# Reading a Nanobody Interface on Lipoprotein Signal Peptidase

Our target is lipoprotein signal peptidase from Alphaproteobacteria, a membrane enzyme that trims signal peptides from bacterial lipoproteins. Every binding outcome in this talk is computed by a model, not measured in an experiment, and the same goes for every structure.

Target sequence: MSRRVRSGLLLAAVFVLLTVDQMTKLWAYSALTASSSISLPGPVDLTLVFNRSNAFGLMPVFGEVTRWMLVGLNVAVASALAYLVWSREQTRAAFLACAFIIAGGIGNAIDRMWLGAVIDMFDASEVGFNWVFNVADVFIDIGIGLWLLHTFLGNAERDQPKTASTSHQPQA

The binder is a nanobody, a single antibody domain that meets its target mostly through three loops, CDR1 to CDR3. I number residues sequentially along each chain.

Starting binder sequence: EVQLVESGGGLVQAGGSLRLSCVASGISSDRPMMAWYRQPPGNERDWVATIQPLGDKYADSVKGRFTVSRDNAKNTLYLQMNSLEPEDTATYYCWDRELNIWGQGTLVTVSS

Predicted starting complex, target first:
């Protein structure tokens, strides 16, 4: 598969995932108010939250610095993963991992750039997690999980010994 | 310790105005989403107004009469209530979405 085809497939995958993320956030912003929760079957409800990046006011004097540092980190990680896919072929798991991480990271970076906070809507407090998250967070988790799976299976499937570079030189 | 303390409630005649204050202590005043709720006597707590990124939102019953604002230098959220009606009688609460904490409330009574 050529370098151009891999890059095109990556861009298409990221675009679809990013669109899903941004559409869910736009919906949550317009449809959910502070007083509005939508109960779902299971442990997660829909509640609108604007999440600051630094874990609940960790360093208020550094709020704008932290915001732009996290945007920069997301862009740097996205760029590194995009370069990895461009530079060589990836397994399906590694390719999808890159697409999910890029899309989730860029999705949250967009929120930080425009709003100063990330839009969250999935409220998991009923299961003991005191936290609200979004589709981009799920994408990043899926991507990290796929990356770990790729790495673990790659290590477990390394069953062919490496051929020494001089082992097949015939002597004339 | 993080605390929200409301003040400014009282008795006012219909058509009057009040300004409620909610002072936040123990946290940054840079909170992305805060809101005002009210609980009329014997009723459930109702949403009133929210201050959030890219614009404030208001319940239909208070739109045009109430204005939410904040002063980051004083760590204070305000609710300006104009053209008060007897139906606005309630205990008013300040709320921070991120920490999910409430103030103690301040009573507003609007007499006819």

How does it sit? In CDR1, P32 and M33 lie against a patch that includes the target's F50. D30 makes a hydrogen bond through its backbone to the target's R52. In CDR2, Q52 touches F50, while P53 rests on F50 and L115 and bonds through its backbone to Y29. L54 covers Y29 and L115, and the K57 side chain bonds to the backbone of Y29. From CDR3, R97 reaches V49. So the target offers greasy and aromatic surface, with a positive charge at R52.

Each variant carries two mutations, made together on the current lead, meaning the best design so far. Try guessing each result before I give it.

## Variant 1: Q52L and P53V

One would expect the Q52L, P53V variant to bind the target more tightly than the starting design. Both mutations carry forward. In CDR2, residue 52 leaves F50 for the target's Y29 and T33. V53 keeps its backbone bond to Y29 and its contact with L115, and now meets W114 instead of F50. The whole pose shifts too, and P32 gains a backbone bond to Y29. A likely reason is that leucine suits this greasy surface better than polar glutamine, though the pair can't be separated.

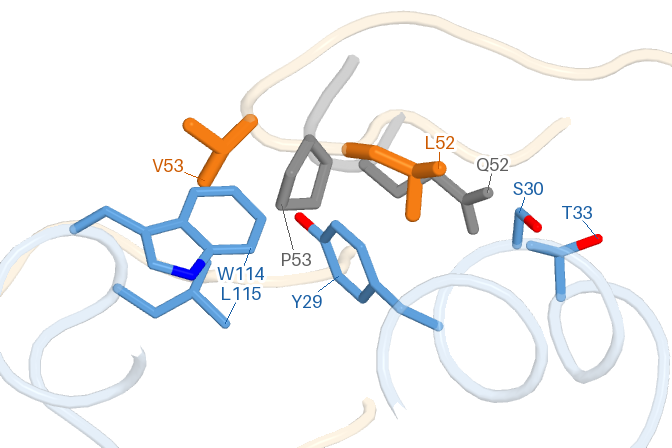
Close-up of Q52L and P53V, with the old side chains in gray, the new ones in orange and target residues, including Y29, T33, W114 and L115, in blue. In every panel, a dashed line is a polar contact in that particular model; only those that persist from model to model count as bonds in the text.

## Variant 2: K57L and E98L

Mutant K57L plus E98L versus the current lead: far worse, by prediction. The lead stays as it is. In the lead, K57 of CDR2 lies against the target's S30 and T33, while E98 of CDR3 touches F50 and forms a salt bridge with R52. With both replaced by leucine, the model finds no placement it trusts. Losing the negative charge opposite R52 probably hurts, but K57L may share the blame.

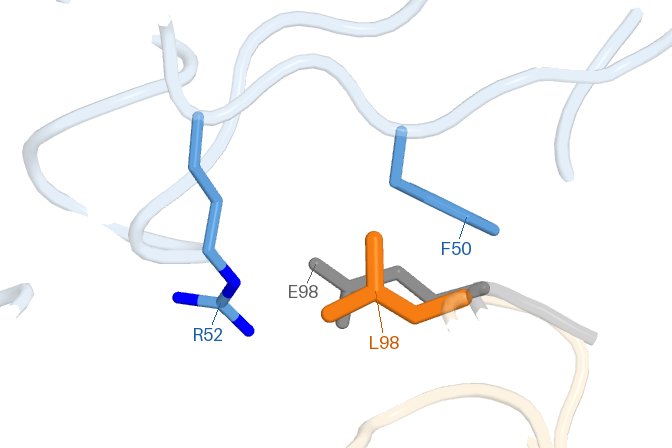
Close-up of E98L laid onto the earlier design's pose, near the target's F50 and R52.

## Variant 3: D30P and D56T

It would seem that D30P with D56T leaves predicted affinity for the target higher. Both mutations join the lead. P30, in CDR1, keeps the backbone bond to the target's R52 that D30 made. Position 56, in CDR2, has no steady target contact before or after. Elsewhere P32 gains L115, yet T50 loses its contact and side-chain bond at T33, and W47 lets go of A34. These contacts don't explain the gain, and I can't say which mutation brings it.

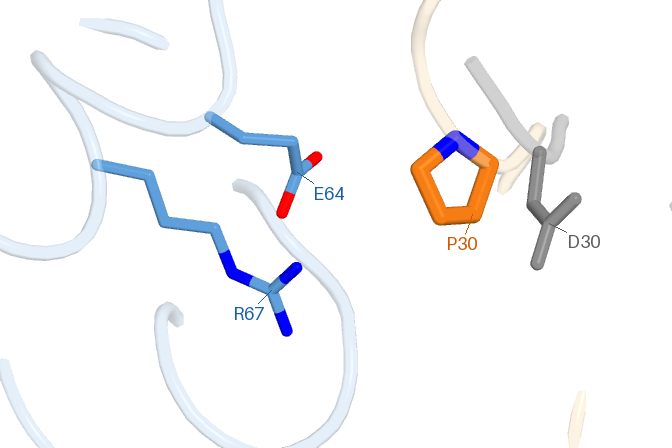
Close-up of D30P, with the target's E64 and R67 drawn.

## Variant 4: L52M and E98R

Re: L52M and E98R on this binder, the model predicts that it binds the target much more loosely. We keep the current lead. L52 sits on the target's Y29, and E98 still pairs with R52. The variant gives no dependable pose, so its new contacts can't be read. The plainest suspect is charge: arginine at 98 would put positive against positive at R52. Methionine is a gentler change, though it isn't cleared.

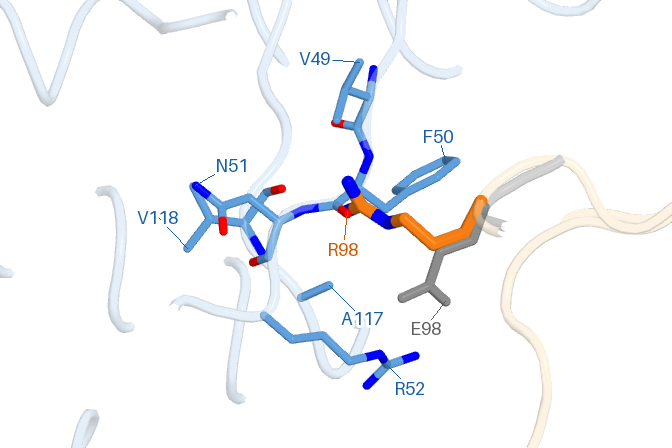
Close-up of E98R laid onto the earlier design's pose, with target residues including F50 and R52.

## Variant 5: M33V and W95E

In this model, M33V with W95E renders the binder far less sticky toward the target. Neither mutation is kept. M33, in CDR1, touches four target residues: Y29, T33, L48 and F50. W95, in CDR3, covers S35. Valine is shorter than methionine, and glutamate swaps a large aromatic ring for a charge. Lost greasy contact is a reasonable inference, but the variant's pose is too uncertain to show which loss matters more.

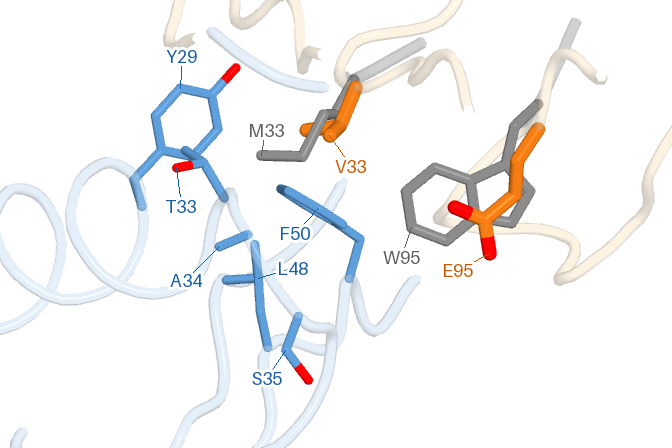
Close-up of M33V and W95E, with target residues including Y29, S35, L48 and F50.

## Variant 6: S29L and L52F

Variant S29L, L52F, modelled against the target: a large loss in affinity. The lead is unchanged. S29, in CDR1, only grazes the target's R52 and E64, so there is little contact there to lose. L52 has a clear partner in Y29. Phenylalanine is greasy as well, but bulkier, and may not fit where leucine does. No reliable pose emerges to confirm that.

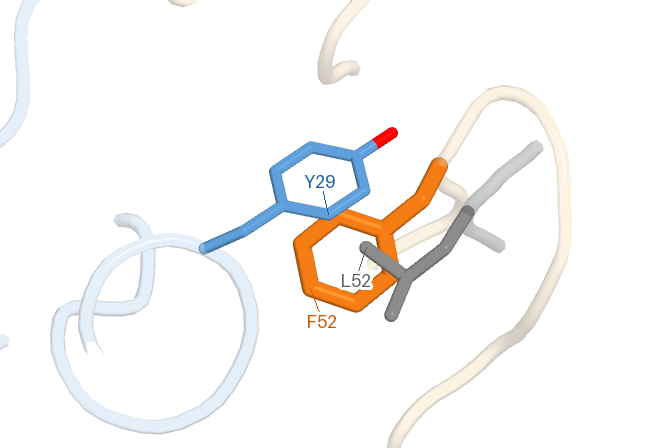
Close-up of L52F beside the target's Y29.

## Variant 7: P32I and L52V

One would expect the P32I, L52V variant to bind the target far more weakly than the current lead, which therefore stands. This time there is a pose to read. I32 still touches the target's F50 and L115, and V52 still touches Y29. K57 even gains a side-chain bond to T33, and R97 reaches S36. What disappears is the backbone bond from position 32 to Y29. That loss may contribute, but a drop this large isn't fully explained by the contacts.

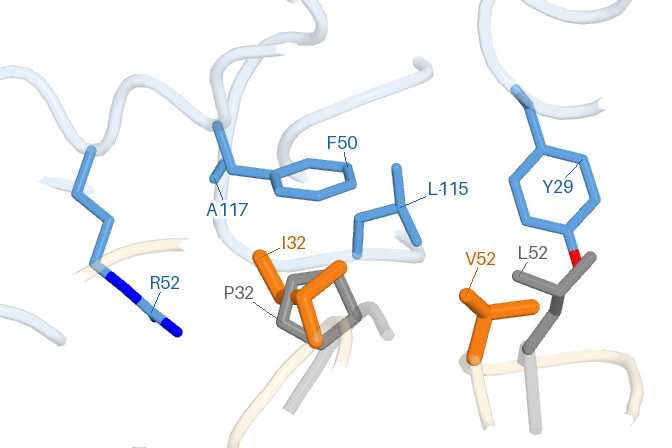
Close-up of P32I and L52V, with target residues including Y29, F50 and L115.

## Variant 8: S29K and R97S

Mutant S29K plus R97S versus the current lead: predicted to be far worse. We go back to the lead. R97, in CDR3, is now a busy residue: its side chain bonds to the backbone of the target's A34 and L48, and also lies along L48 and F50. Serine is much too short to cover the same ground, which is the likelier problem. Still, S29K adds a positive charge near R52, and the model offers no firm pose to divide the blame.

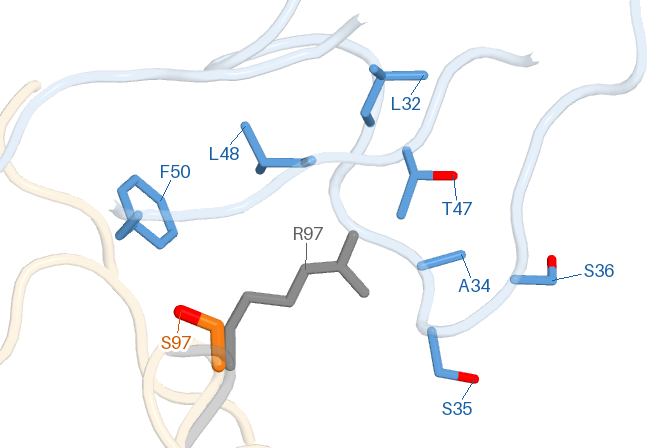
Close-up of R97S laid onto the earlier design's pose, with target residues including A34, L48 and F50.

## Variant 9: V53D and R97K

It would seem that V53D with R97K leaves predicted affinity much lower. Nothing carries forward. V53, in CDR2, lies against the target's W114 and L115, and a charged aspartate is a poor match for that greasy pair. Lysine at 97 keeps arginine's positive charge, so if R97K contributes, charge alone is not what R97 supplies. The model no longer settles on a pose, and the two effects stay tangled.

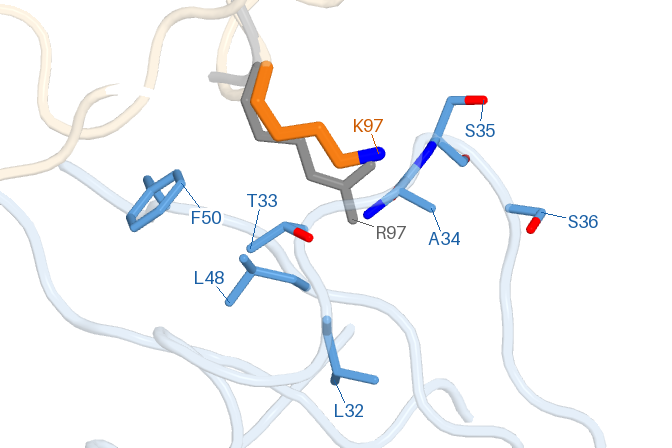
Close-up of R97K laid onto the earlier design's pose, with target residues including A34, L48 and F50.

## Variant 10: P32S and K57I

Re: P32S and K57I on this binder, the prediction is much looser binding to the target. The lead holds. P32 sits on the target's F50 and L115 and bonds through its backbone to Y29; the K57 side chain bonds to the backbone of S30. Serine is small and polar, and isoleucine cannot make lysine's hydrogen bond. Either change could cost binding, and without a trusted pose we can't rank them.

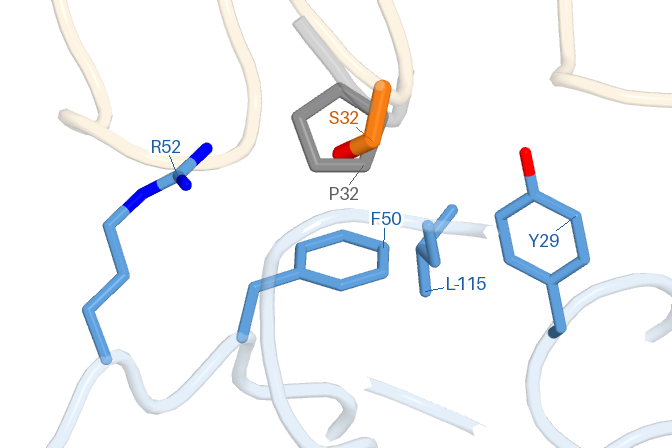
Close-up of P32S laid onto the earlier design's pose, with target residues including Y29, F50 and L115.

## Variant 11: S29Y and L54I

In this model, S29Y with L54I renders the binder about as sticky toward the target as before. The mutations are not adopted. Y29 of the binder makes fuller contact with the target's R52 and E64 than serine did, while I54 stays on W114, as leucine had. Meanwhile P30 loses its backbone bond to R52. Perhaps gain and loss offset each other. Swapping one greasy side chain for another of equal size at 54 looks tolerable in this pairing.

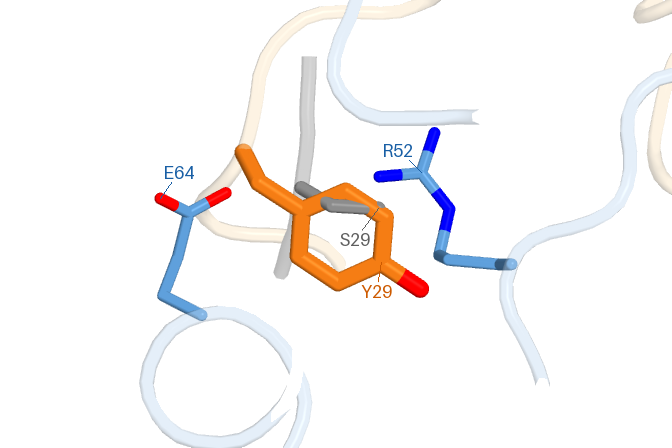
Close-up of S29Y, with the target's R52 and E64.

## Variant 12: P32R and L52M

Variant P32R, L52M, modelled against the target: a large loss in affinity. The lead remains. Arginine at 32 is long and positively charged, placed where proline meets the target's F50 and L115. That is a plausible clash of character. L52M comes along again, as it did with E98R, so its own cost is still unknown. The model commits to no clear pose.

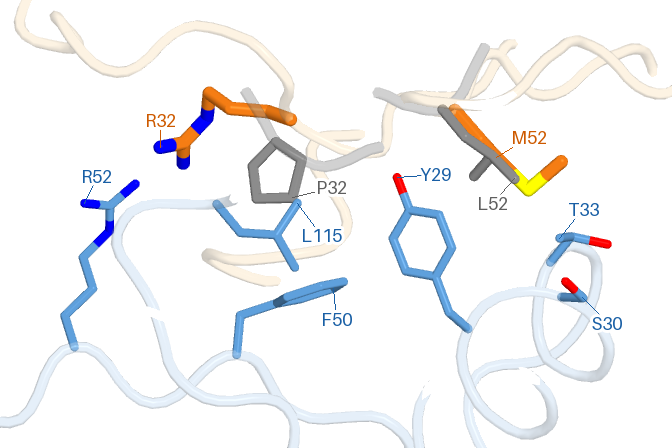
Close-up of P32R and L52M, with target residues including Y29, F50, R52 and L115.

## Variant 13: V53I and R97P

One would expect the V53I, R97P variant to bind the target far more weakly than the current lead, so we retain the lead. V53I is a modest change, greasy for greasy and slightly larger. R97P is drastic: proline has no side chain able to replace arginine's bonds to the backbone of A34 and L48. I would suspect R97P first, but the pose is unresolved and isoleucine isn't exonerated.

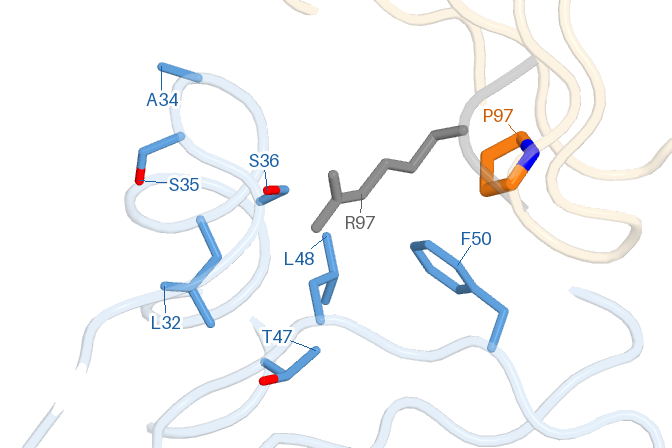
Close-up of R97P, with target residues including A34, L48 and F50.

## Variant 14: P30Y and L52E

Mutant P30Y plus L52E versus the current lead: far worse, again by prediction. Neither is carried forward. P30 contributes a backbone bond to the target's R52, and L52 touches Y29. Glutamate puts a charge where a greasy side chain meets an aromatic ring, which probably hurts. What tyrosine does at 30 can't be isolated, since no arrangement is modelled with confidence.

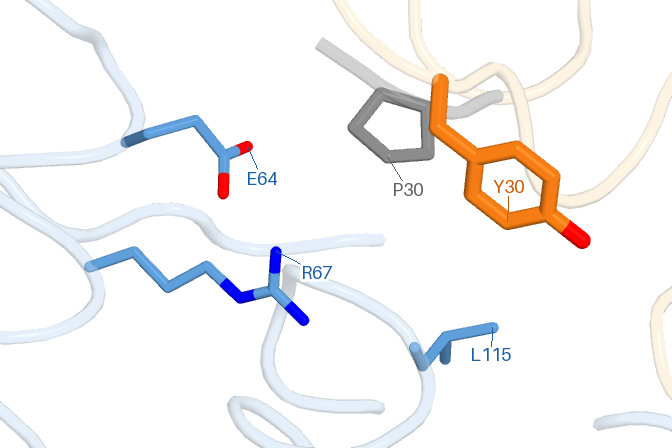
Close-up of P30Y laid onto the earlier design's pose, with the target's E64, R67 and L115.

## Variant 15: L52E and L54H

It would seem that L52E with L54H leaves predicted affinity much lower. The lead is untouched. Here both greasy CDR2 contacts change at once: L52 on the target's Y29 and L54 on W114. Histidine is more polar than leucine, and glutamate is charged, so a loss of greasy character is the natural inference. The model can't settle the complex, so the shares remain unknown.

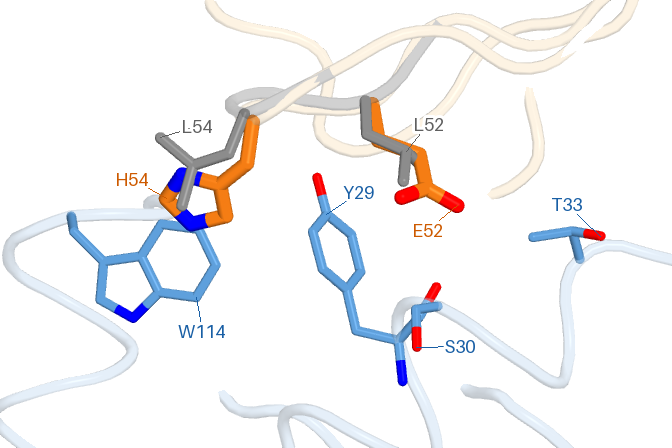
Close-up of L54H and L52E laid onto the earlier design's pose, with target residues including Y29 and W114.

## Variant 16: M33N and E98Y

Re: M33N and E98Y on this binder, the model predicts far looser binding to the target. The lead stays put. Asparagine is polar where M33 meets Y29, T33, L48 and F50. Tyrosine could still offer a ring to F50, but it lacks the negative charge that E98 presents to R52. Both swaps look costly on paper, and the uncertain pose keeps them inseparable.

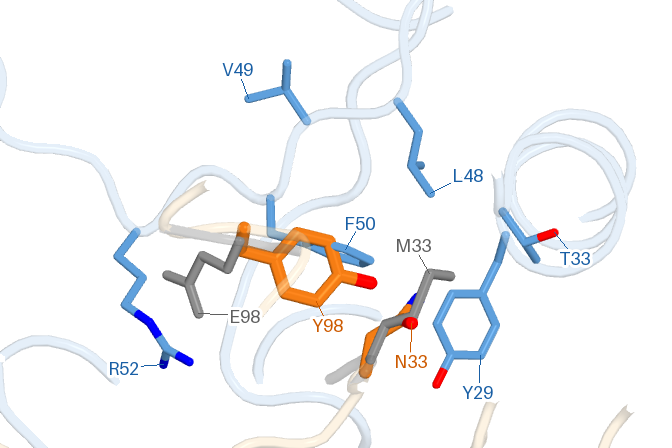
Close-up of E98Y and M33N laid onto the earlier design's pose, with target residues including Y29, L48, F50 and R52.

## Where the lead ends up

The overall best is the starting design plus Q52L, P53V, D30P and D56T. It is predicted to bind far better than the start, through an interface modelled with moderate confidence.

Final binder sequence: EVQLVESGGGLVQAGGSLRLSCVASGISSPRPMMAWYRQPPGNERDWVATILVLGTKYADSVKGRFTVSRDNAKNTLYLQMNSLEPEDTATYYCWDRELNIWGQGTLVTVSS

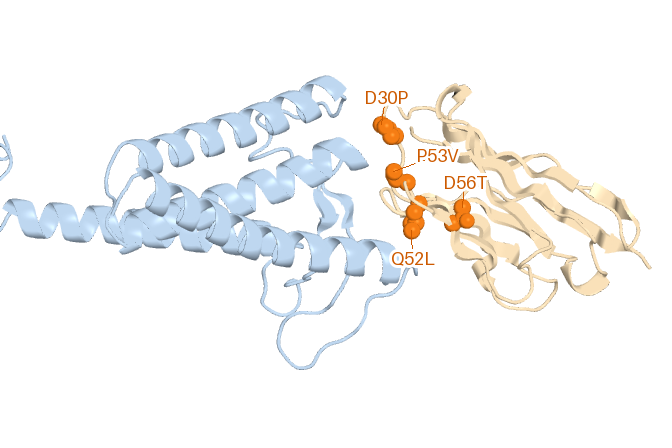
The whole final complex, with the target in pale blue, the binder in pale orange and the side chains that differ from the start as orange spheres.

## What this target wants from a binder

The predictions favor a greasy CDR2 edge against Y29, W114 and L115. At 52, leucine is the best choice seen; methionine, phenylalanine, valine and glutamate all appear in losing pairs. At 53, valine works, while aspartate and isoleucine sit in pairs that fail. At 54, leucine or isoleucine seems acceptable.

In CDR1, they favor proline at 32 and methionine at 33, over F50 and its neighbors. Proline at 30 arrives in a winning pair, for reasons the contacts don't reveal. Position 29 looks more forgiving, at least of tyrosine.

In CDR3, they favor a negative charge at 98 facing R52: leucine, arginine and tyrosine there all come with large losses. Arginine at 97 also looks hard to replace, even by lysine. W95 and K57 seem worth keeping, on thinner evidence.

What to avoid, then, is charge or polarity against the greasy patch, and added positive charge near R52. The binder's own R31 already sits close to R52, and no variant here tests changing it. Because every variant pairs two mutations, treat these as leanings, and test single changes next.